# A nanobody against a Sel1 repeat protein

The starting design is a 125-residue nanobody that rests all three CDR loops on a mostly helical surface of its target, a Sel1 repeat protein from Candidatus Methanomethylophilus sp. 1R26.

Starting design: QVQLQESGGGLVQAGGSLRLSCAASGHTRSIRIVGWFRQAPGKEREFVGAINLLFDVTSYADSVKDRFTISRDNAKNTVYLEMNNLKPEDTAVYYCAASRRNKVLTGNEEKYDYWGQGTQVTVSS

Target, possibly one domain of the full protein: MYNLAVMYHEGEGVPKDPQKAAEWYGKASDAGHPEAQYNLGLMLLYGNEIPADPQKALSLFEKAAKAGVQDAKDAMKLARERLSDPEQ

Co-folded model of the target and the binder:
Amino acid sequence: MYNLAVMYHEGEGVPKDPQKAAEWYGKASDAGHPEAQYNLGLMLLYGNEIPADPQKALSLFEKAAKAGVQDAKDAMKLARERLSDPEQ
Amino acid sequence: QVQLQESGGGLVQAGGSLRLSCAASGHTRSIRIVGWFRQAPGKEREFVGAINLLFDVTSYADSVKDRFTISRDNAKNTVYLEMNNLKPEDTAVYYCAASRRNKVLTGNEEKYDYWGQGTQVTVSS
Repeated sequence: MYNLAVMYHEGEGVPKDPQKAAEWYGKASDAGHPEAQYNLGLMLLYGNEIPADPQKALSLFEKAAKAGVQDAKDAMKLARERLSDPEQ
Repeated sequence: QVQLQESGGGLVQAGGSLRLSCAASGHTRSIRIVGWFRQAPGKEREFVGAINLLFDVTSYADSVKDRFTISRDNAKNTVYLEMNNLKPEDTAVYYCAASRRNKVLTGNEEKYDYWGQGTQVTVSS
């Protein structure tokens, strides 16, 4: 699930498809995959490829950080800033 | 295993423009982030801007926002820094840096694993 999401996100071996990448990240995330939780969180935080959802992004980053994804800590900070100031 | 090479530096008059290139070679497949930094004489190296190549997002230091633009050409494994409306304060050695880690864009130098040798940009008044 996670590797397939990355393939669609990068466009490796298949045309790049951020929507399919988000779907497969979502499936892997629901199965508890920490890097999938992190990458889906970034997609929801940035909102350039799928609609933004900073609240859901924060929740995903918290799960990933607890599971040892250190980069999620910085992402949580950015998500909280976005929730305090909804204008980008 | 990754080599970065800056080019495009030089002398330019204030108000002018330059485009720097950061060409990557070696094991470039999983580079996620490219950052630009600069160091003026007698100053600490400072963040200019960065791009996340997976998410296609950019971030810039406030001092260069609206004047500098980062773009890329995946076919050439090259990231560009377009610098417009240059000021004497932009005079510095410019470095590109890269990370394989997919992270929030950052000006923290220790988060970048690979560094170029730098290219000089001189803006005359």

Numbering runs sequentially along each chain and follows no antibody scheme. In CDR1, Arg29 and Arg32 form salt bridges with target Glu12 and Glu10. In CDR2, Leu54 lies against target His9 and Glu10, and Val57 against target Tyr46. Between them, Phe55 nestles among target His9, Asn39, Leu42, Met43 and Tyr46, with a backbone hydrogen bond to Asn48.

In CDR3, Arg101 and Lys103 meet target Asp71, Asn102 hydrogen-bonds to target Tyr38 and Asn39, and Val104 touches target Ala75. Framework Arg72 sits near the like charge of target Lys16.

All structures and binding changes here are computed by a model, not measured. Each mutant is built on and compared with the working design, the best one so far.

## CDR3 and the charged contacts

What does Arg101Ser do in CDR3?

Prediction: It ranks about the same and is not kept. A hydrogen bond replaces the salt bridge to target Asp71. Elsewhere, binder Arg29 settles against target Glu12 and binder Asp56 pairs with target Lys16. A positive charge seems dispensable here.

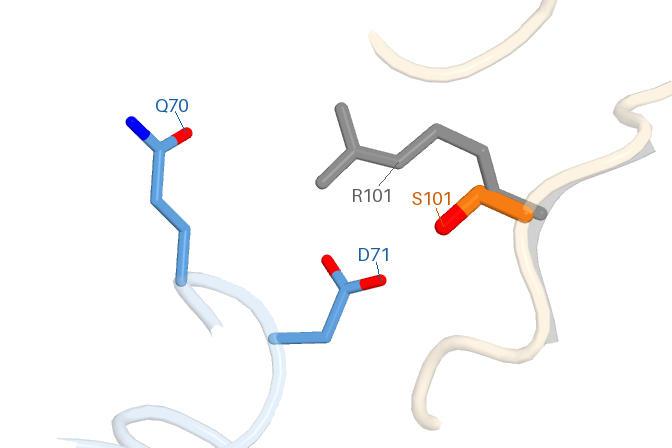
Arg101Ser beside target Gln70 and Asp71, with the old side chain in gray, the new one in orange and target residues in blue. Dashes in these pictures mark polar contacts in a single prediction; only those that persist from model to model count as bonds in the text.

How does Arg101Gln compare?

Prediction: This mutant ranks worse. Glutamine only grazes target Asp71. Binder Asp56 gains a backbone hydrogen bond to target Asn48 and binder Asn102 leans on target Tyr38, but these apparently do not make up for the lost salt bridge.

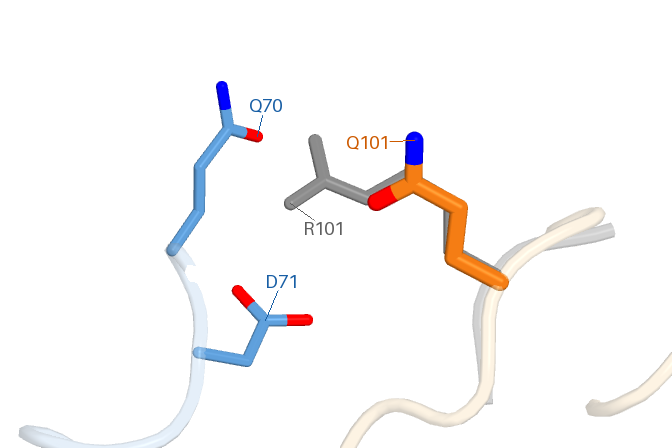
Arg101Gln beside target Gln70 and Asp71.

What happens one position along, with Asn102Gly?

Prediction: It ranks far worse, and the model cannot place the nanobody reliably. Asparagine makes a backbone hydrogen bond to target Tyr38 and another hydrogen bond to target Asn39. Glycine removes the polar side chain and may loosen the loop.

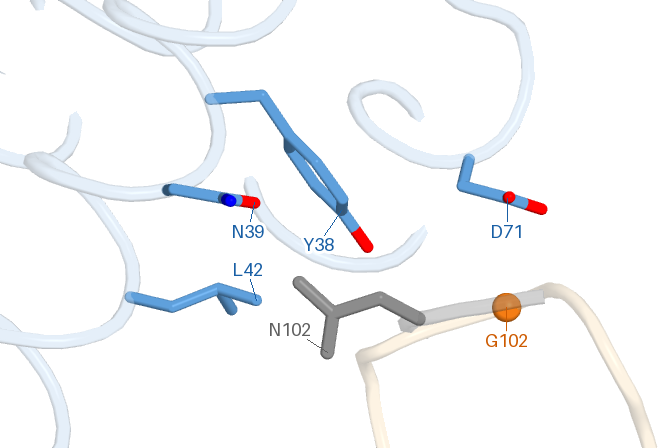
Asn102Gly laid onto the earlier design's pose, with target Tyr38, Asn39, Leu42 and Asp71.

What about Arg32Tyr in CDR1?

Prediction: The swap ranks far worse, with no dependable binding geometry. Neutral tyrosine cannot reproduce arginine's salt bridge to target Glu10, which suggests that this charge pair helps anchor the nanobody.

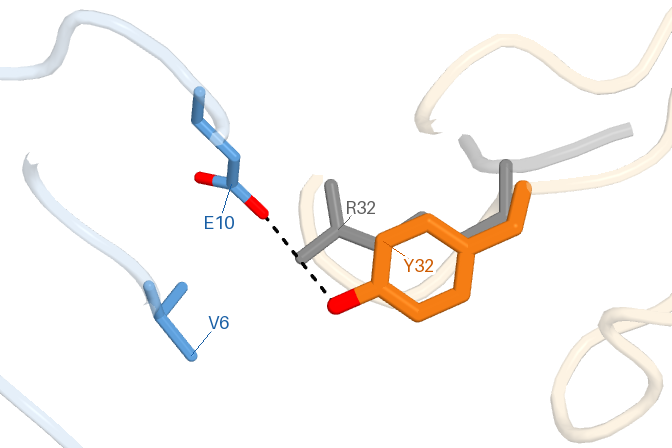
Arg32Tyr near target Val6 and Glu10.

How does Val104Leu fare in CDR3?

Prediction: It ranks level with the working design, so valine stays. The longer side chain trades target Ala75 for Asp74 and Leu78. Binder Leu54 adds a backbone hydrogen bond to target His9, and binder Asp56 a salt bridge to target Lys16. This stretch of helix seems to accept either aliphatic residue.

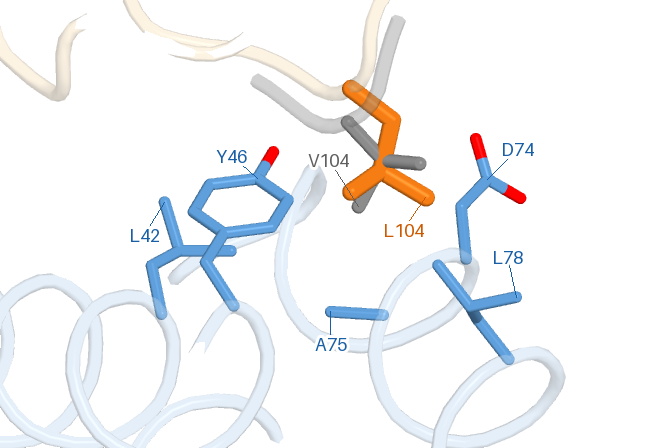
Val104Leu among target Leu42, Tyr46, Asp74, Ala75 and Leu78.

## Binder position 54 and the CDR3 loop

What follows from Leu54Asn in CDR2?

Prediction: The mutant ranks far worse, and its placement is uncertain. Leucine offers a nonpolar surface to target His9 and Glu10. Although both are polar, their ring face and methylene groups may suit leucine better than an amide.

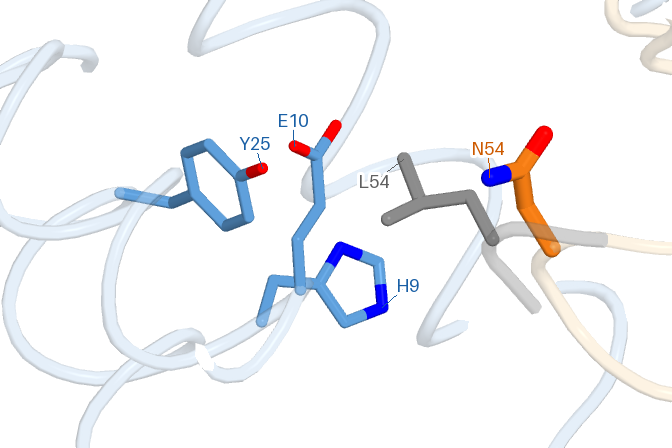
Leu54Asn near target His9, Glu10 and Tyr25.

What does Asn102Phe do in CDR3?

Prediction: It ranks far worse and yields no trustworthy complex. Where asparagine bonds to target Tyr38 and Asn39, phenylalanine brings a ring with no polar group, and its bulk may crowd the site.

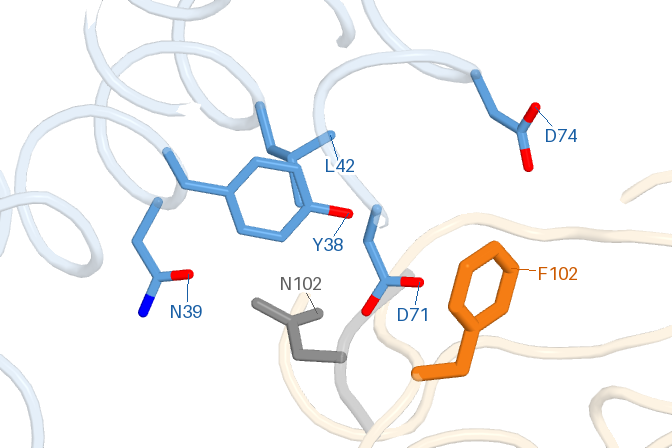
Asn102Phe laid onto the earlier design's pose, with target Tyr38, Asn39, Leu42, Asp71 and Asp74.

And Leu105Ile, further along CDR3?

Prediction: This swap ranks far worse, leaving the binding geometry unresolved. Leucine only brushes target Tyr46, so the contacts do not explain the large drop.

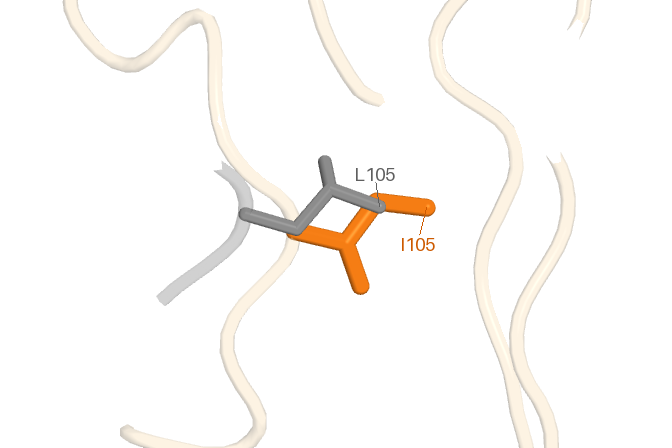
Leu105Ile, with no target residue close enough to draw.

How does Leu54Ile fare in CDR2?

Prediction: It ranks far worse, with no reliable placement. Isoleucine matches leucine in size and greasiness but branches nearer the backbone, so the fit against target His9 and Glu10 probably depends on shape.

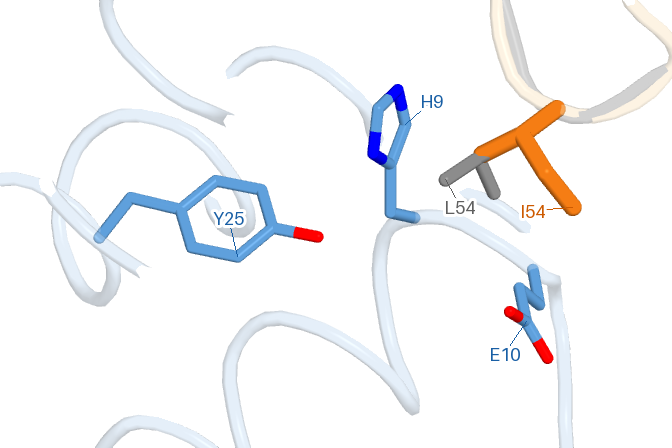
Leu54Ile near target His9, Glu10 and Tyr25.

What comes of Arg101Tyr in CDR3?

Prediction: The mutant ranks worse. The salt bridge to target Asp71 dwindles to a glancing touch, and binder Lys103 loses its contact with that aspartate too. Taken with serine and glutamine, this suggests that position 101 needs a polar bond to Asp71, charged or not.

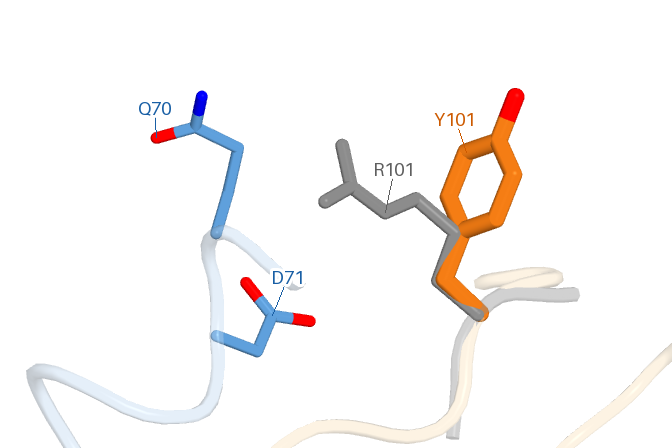
Arg101Tyr beside target Gln70 and Asp71.

Where does Asn102Pro stand?

Prediction: It ranks worse. Proline keeps the backbone hydrogen bond to target Tyr38 but loses the bond to target Asn39, while binder Leu54 gains a backbone hydrogen bond to target His9. Glycine, phenylalanine and proline all lack asparagine's amide, a plausible shared cost.

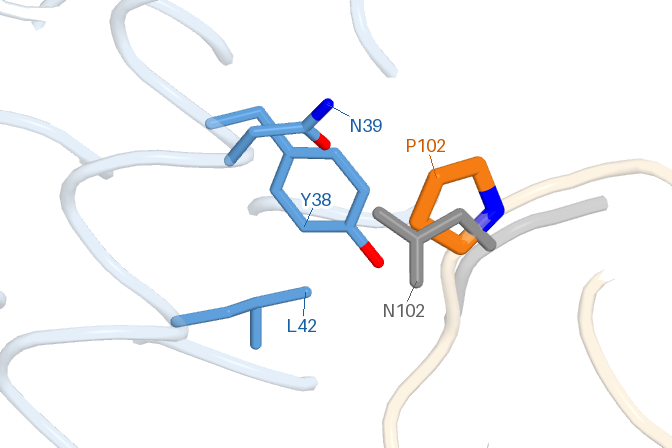
Asn102Pro beside target Tyr38, Asn39 and Leu42.

What happens with Leu54His in CDR2?

Prediction: This mutant ranks far worse, and the model finds no convincing arrangement. A flat, polar ring is presumably a poor substitute for leucine against target His9 and Glu10.

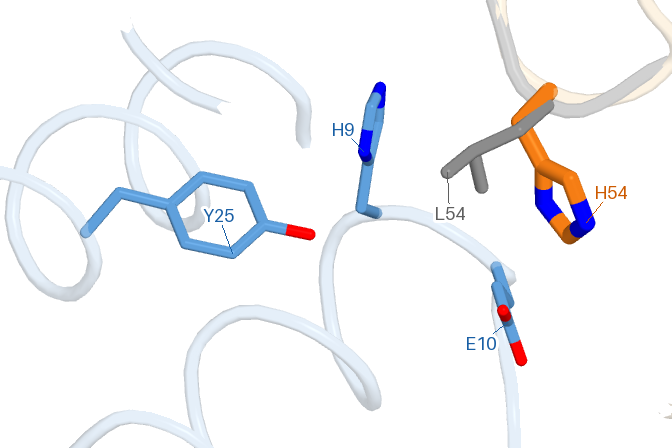
Leu54His near target His9, Glu10 and Tyr25.

What does Lys103Leu do in CDR3?

Prediction: It ranks better and becomes the working design. Lysine lies against target Asp71 without forming a salt bridge, whereas leucine only skims target Tyr38, Tyr46 and Asp71. Binder Asn102 now presses on target Tyr38, and binder Asp56 pairs with target Lys16. The benefit may be indirect, though each of those two contacts also appears in a mutant that does not improve.

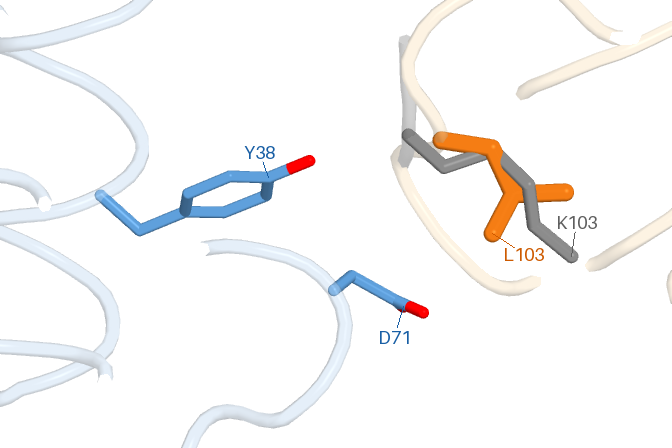
Lys103Leu near target Tyr38 and Asp71.

## The CDR2 contacts

How does Val57Met fare?

Prediction: The swap ranks worse. Both side chains rest on target Tyr46, so the contacts give no clear reason. Longer, more flexible methionine may cost more to hold still without reaching anything new.

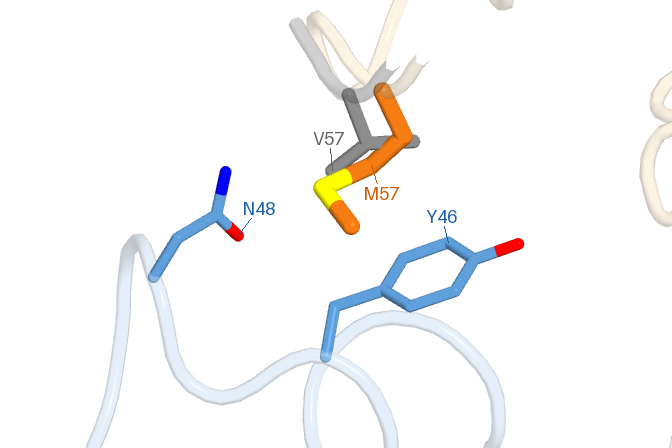
Val57Met beside target Tyr46 and Asn48.

What does Leu54Ile do with Leu103 in the binder?

Prediction: It ranks worse. Isoleucine still lies against target His9 and Glu10 and adds a backbone hydrogen bond to target Lys16, but binder Asn102 no longer presses on target Tyr38. The altered branching may shift how the whole nanobody sits.

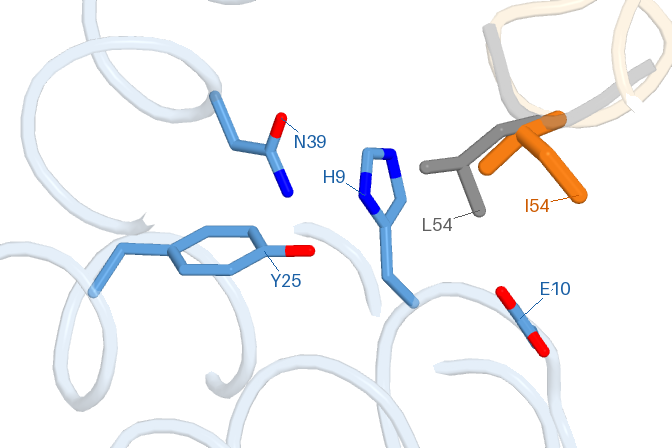
Leu54Ile among target His9, Glu10, Tyr25 and Asn39.

## The interface margins and binder position 54

What comes of Ile33Val in CDR1?

Prediction: The mutant ranks better, and the swap joins Lys103Leu in the working design. Neither residue makes lasting contact with the target. Elsewhere, binder Val104 reaches target Asp74 and binder Lys111 forms a salt bridge with target Asp71, while binder Asp56 loses its bridge to target Lys16. Trimming the side chain may let CDR3 settle differently.

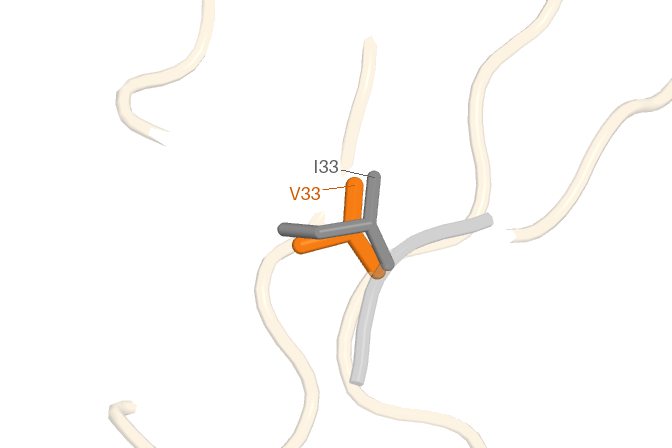
Ile33Val, with no target residue close enough to draw.

What about Ser99Val at the base of CDR3?

Prediction: It ranks better and is carried forward. Position 99 has no steady target contact before or after. However, binder Asn102, Val104 and Leu105 gain packing against target Leu42, Leu78 and Asp74, respectively, as binder Lys111 loses its bridge to target Asp71. Beta-branched valine may steady the loop in a closer-fitting shape.

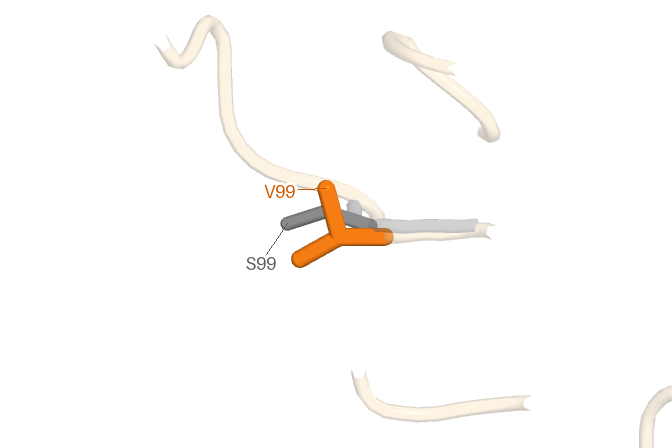
Ser99Val, with no target residue close enough to draw.

How does Leu54His fare in this working design?

Prediction: It ranks far worse. Histidine keeps leucine's contacts with target His9 and Glu10 and even adds a hydrogen bond to His9, so the contacts do not account for the result. The cost of shielding a polar ring from water is one possibility.

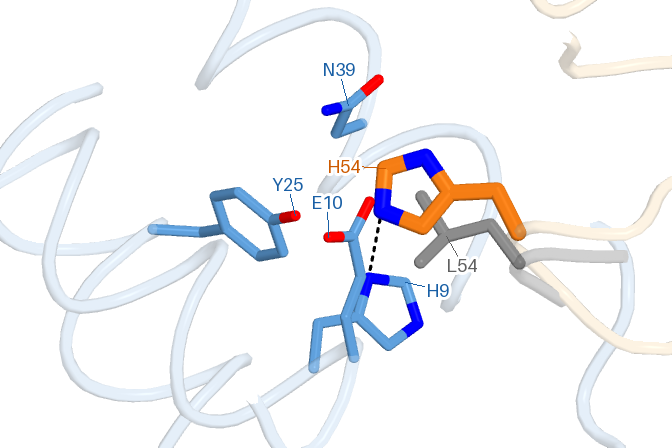
Leu54His among target His9, Glu10, Tyr25 and Asn39.

And Leu54Ala?

Prediction: This mutant ranks far worse. Alanine only grazes target His9, Glu10, Lys16 and Glu49, and binder Val104 and Leu105 both lose their hold on target Leu78. A methyl group seems too small to fill leucine's place, with effects that reach CDR3.

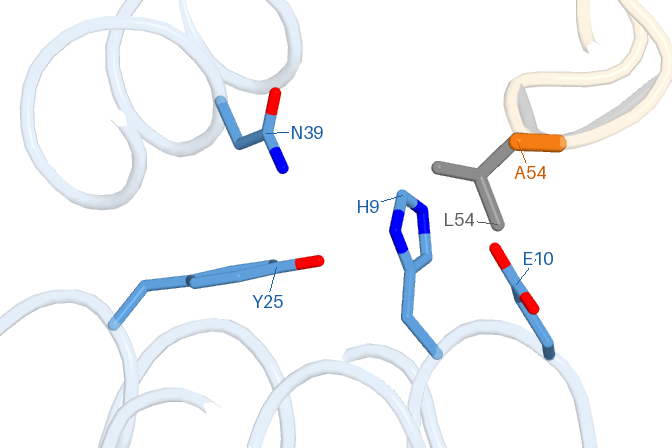
Leu54Ala among target His9, Glu10, Tyr25 and Asn39.

## The whole interface

The best design overall is Ile33Val + Ser99Val + Lys103Leu. It ranks far better than the start, and its interface is predicted with confidence.

Final design: QVQLQESGGGLVQAGGSLRLSCAASGHTRSIRVVGWFRQAPGKEREFVGAINLLFDVTSYADSVKDRFTISRDNAKNTVYLEMNNLKPEDTAVYYCAAVRRNLVLTGNEEKYDYWGQGTQVTVSS

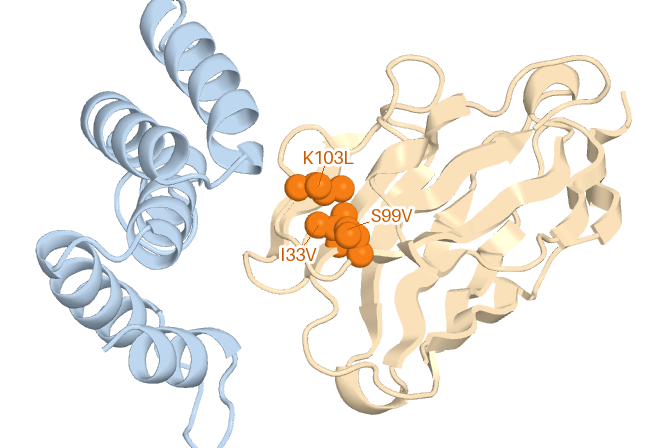
The final complex, with the target in pale blue, the binder in pale orange and the side chains of Ile33Val + Ser99Val + Lys103Leu as orange spheres.

What does this target want from a binder?

Against target His9 and Glu10, the predictions favor leucine at binder position 54 and arginine at 32. Against target Tyr38, Asn39 and Leu42, they favor asparagine at 102. Position 101 does best with a side chain that bonds to target Asp71, as arginine and serine do. Binder Arg29 and the widely contacting Phe55 keep their partners in the final design, though neither is tested by a swap.

The favored nonpolar contacts are binder Val57 on target Tyr46, and valine or leucine at 104, together with Leu105, on the target helix bearing Asp74, Ala75 and Leu78. The predicted gains come from binder Val33, Val99 and Leu103, aliphatic residues that hardly meet the target and may work by positioning CDR3.

The predictions argue against smaller, polar or differently branched residues at binder position 54, against removing the amide at 102, and against losing the polar bond at 101. They also disfavor tyrosine at 32, methionine at 57 and isoleucine at 105.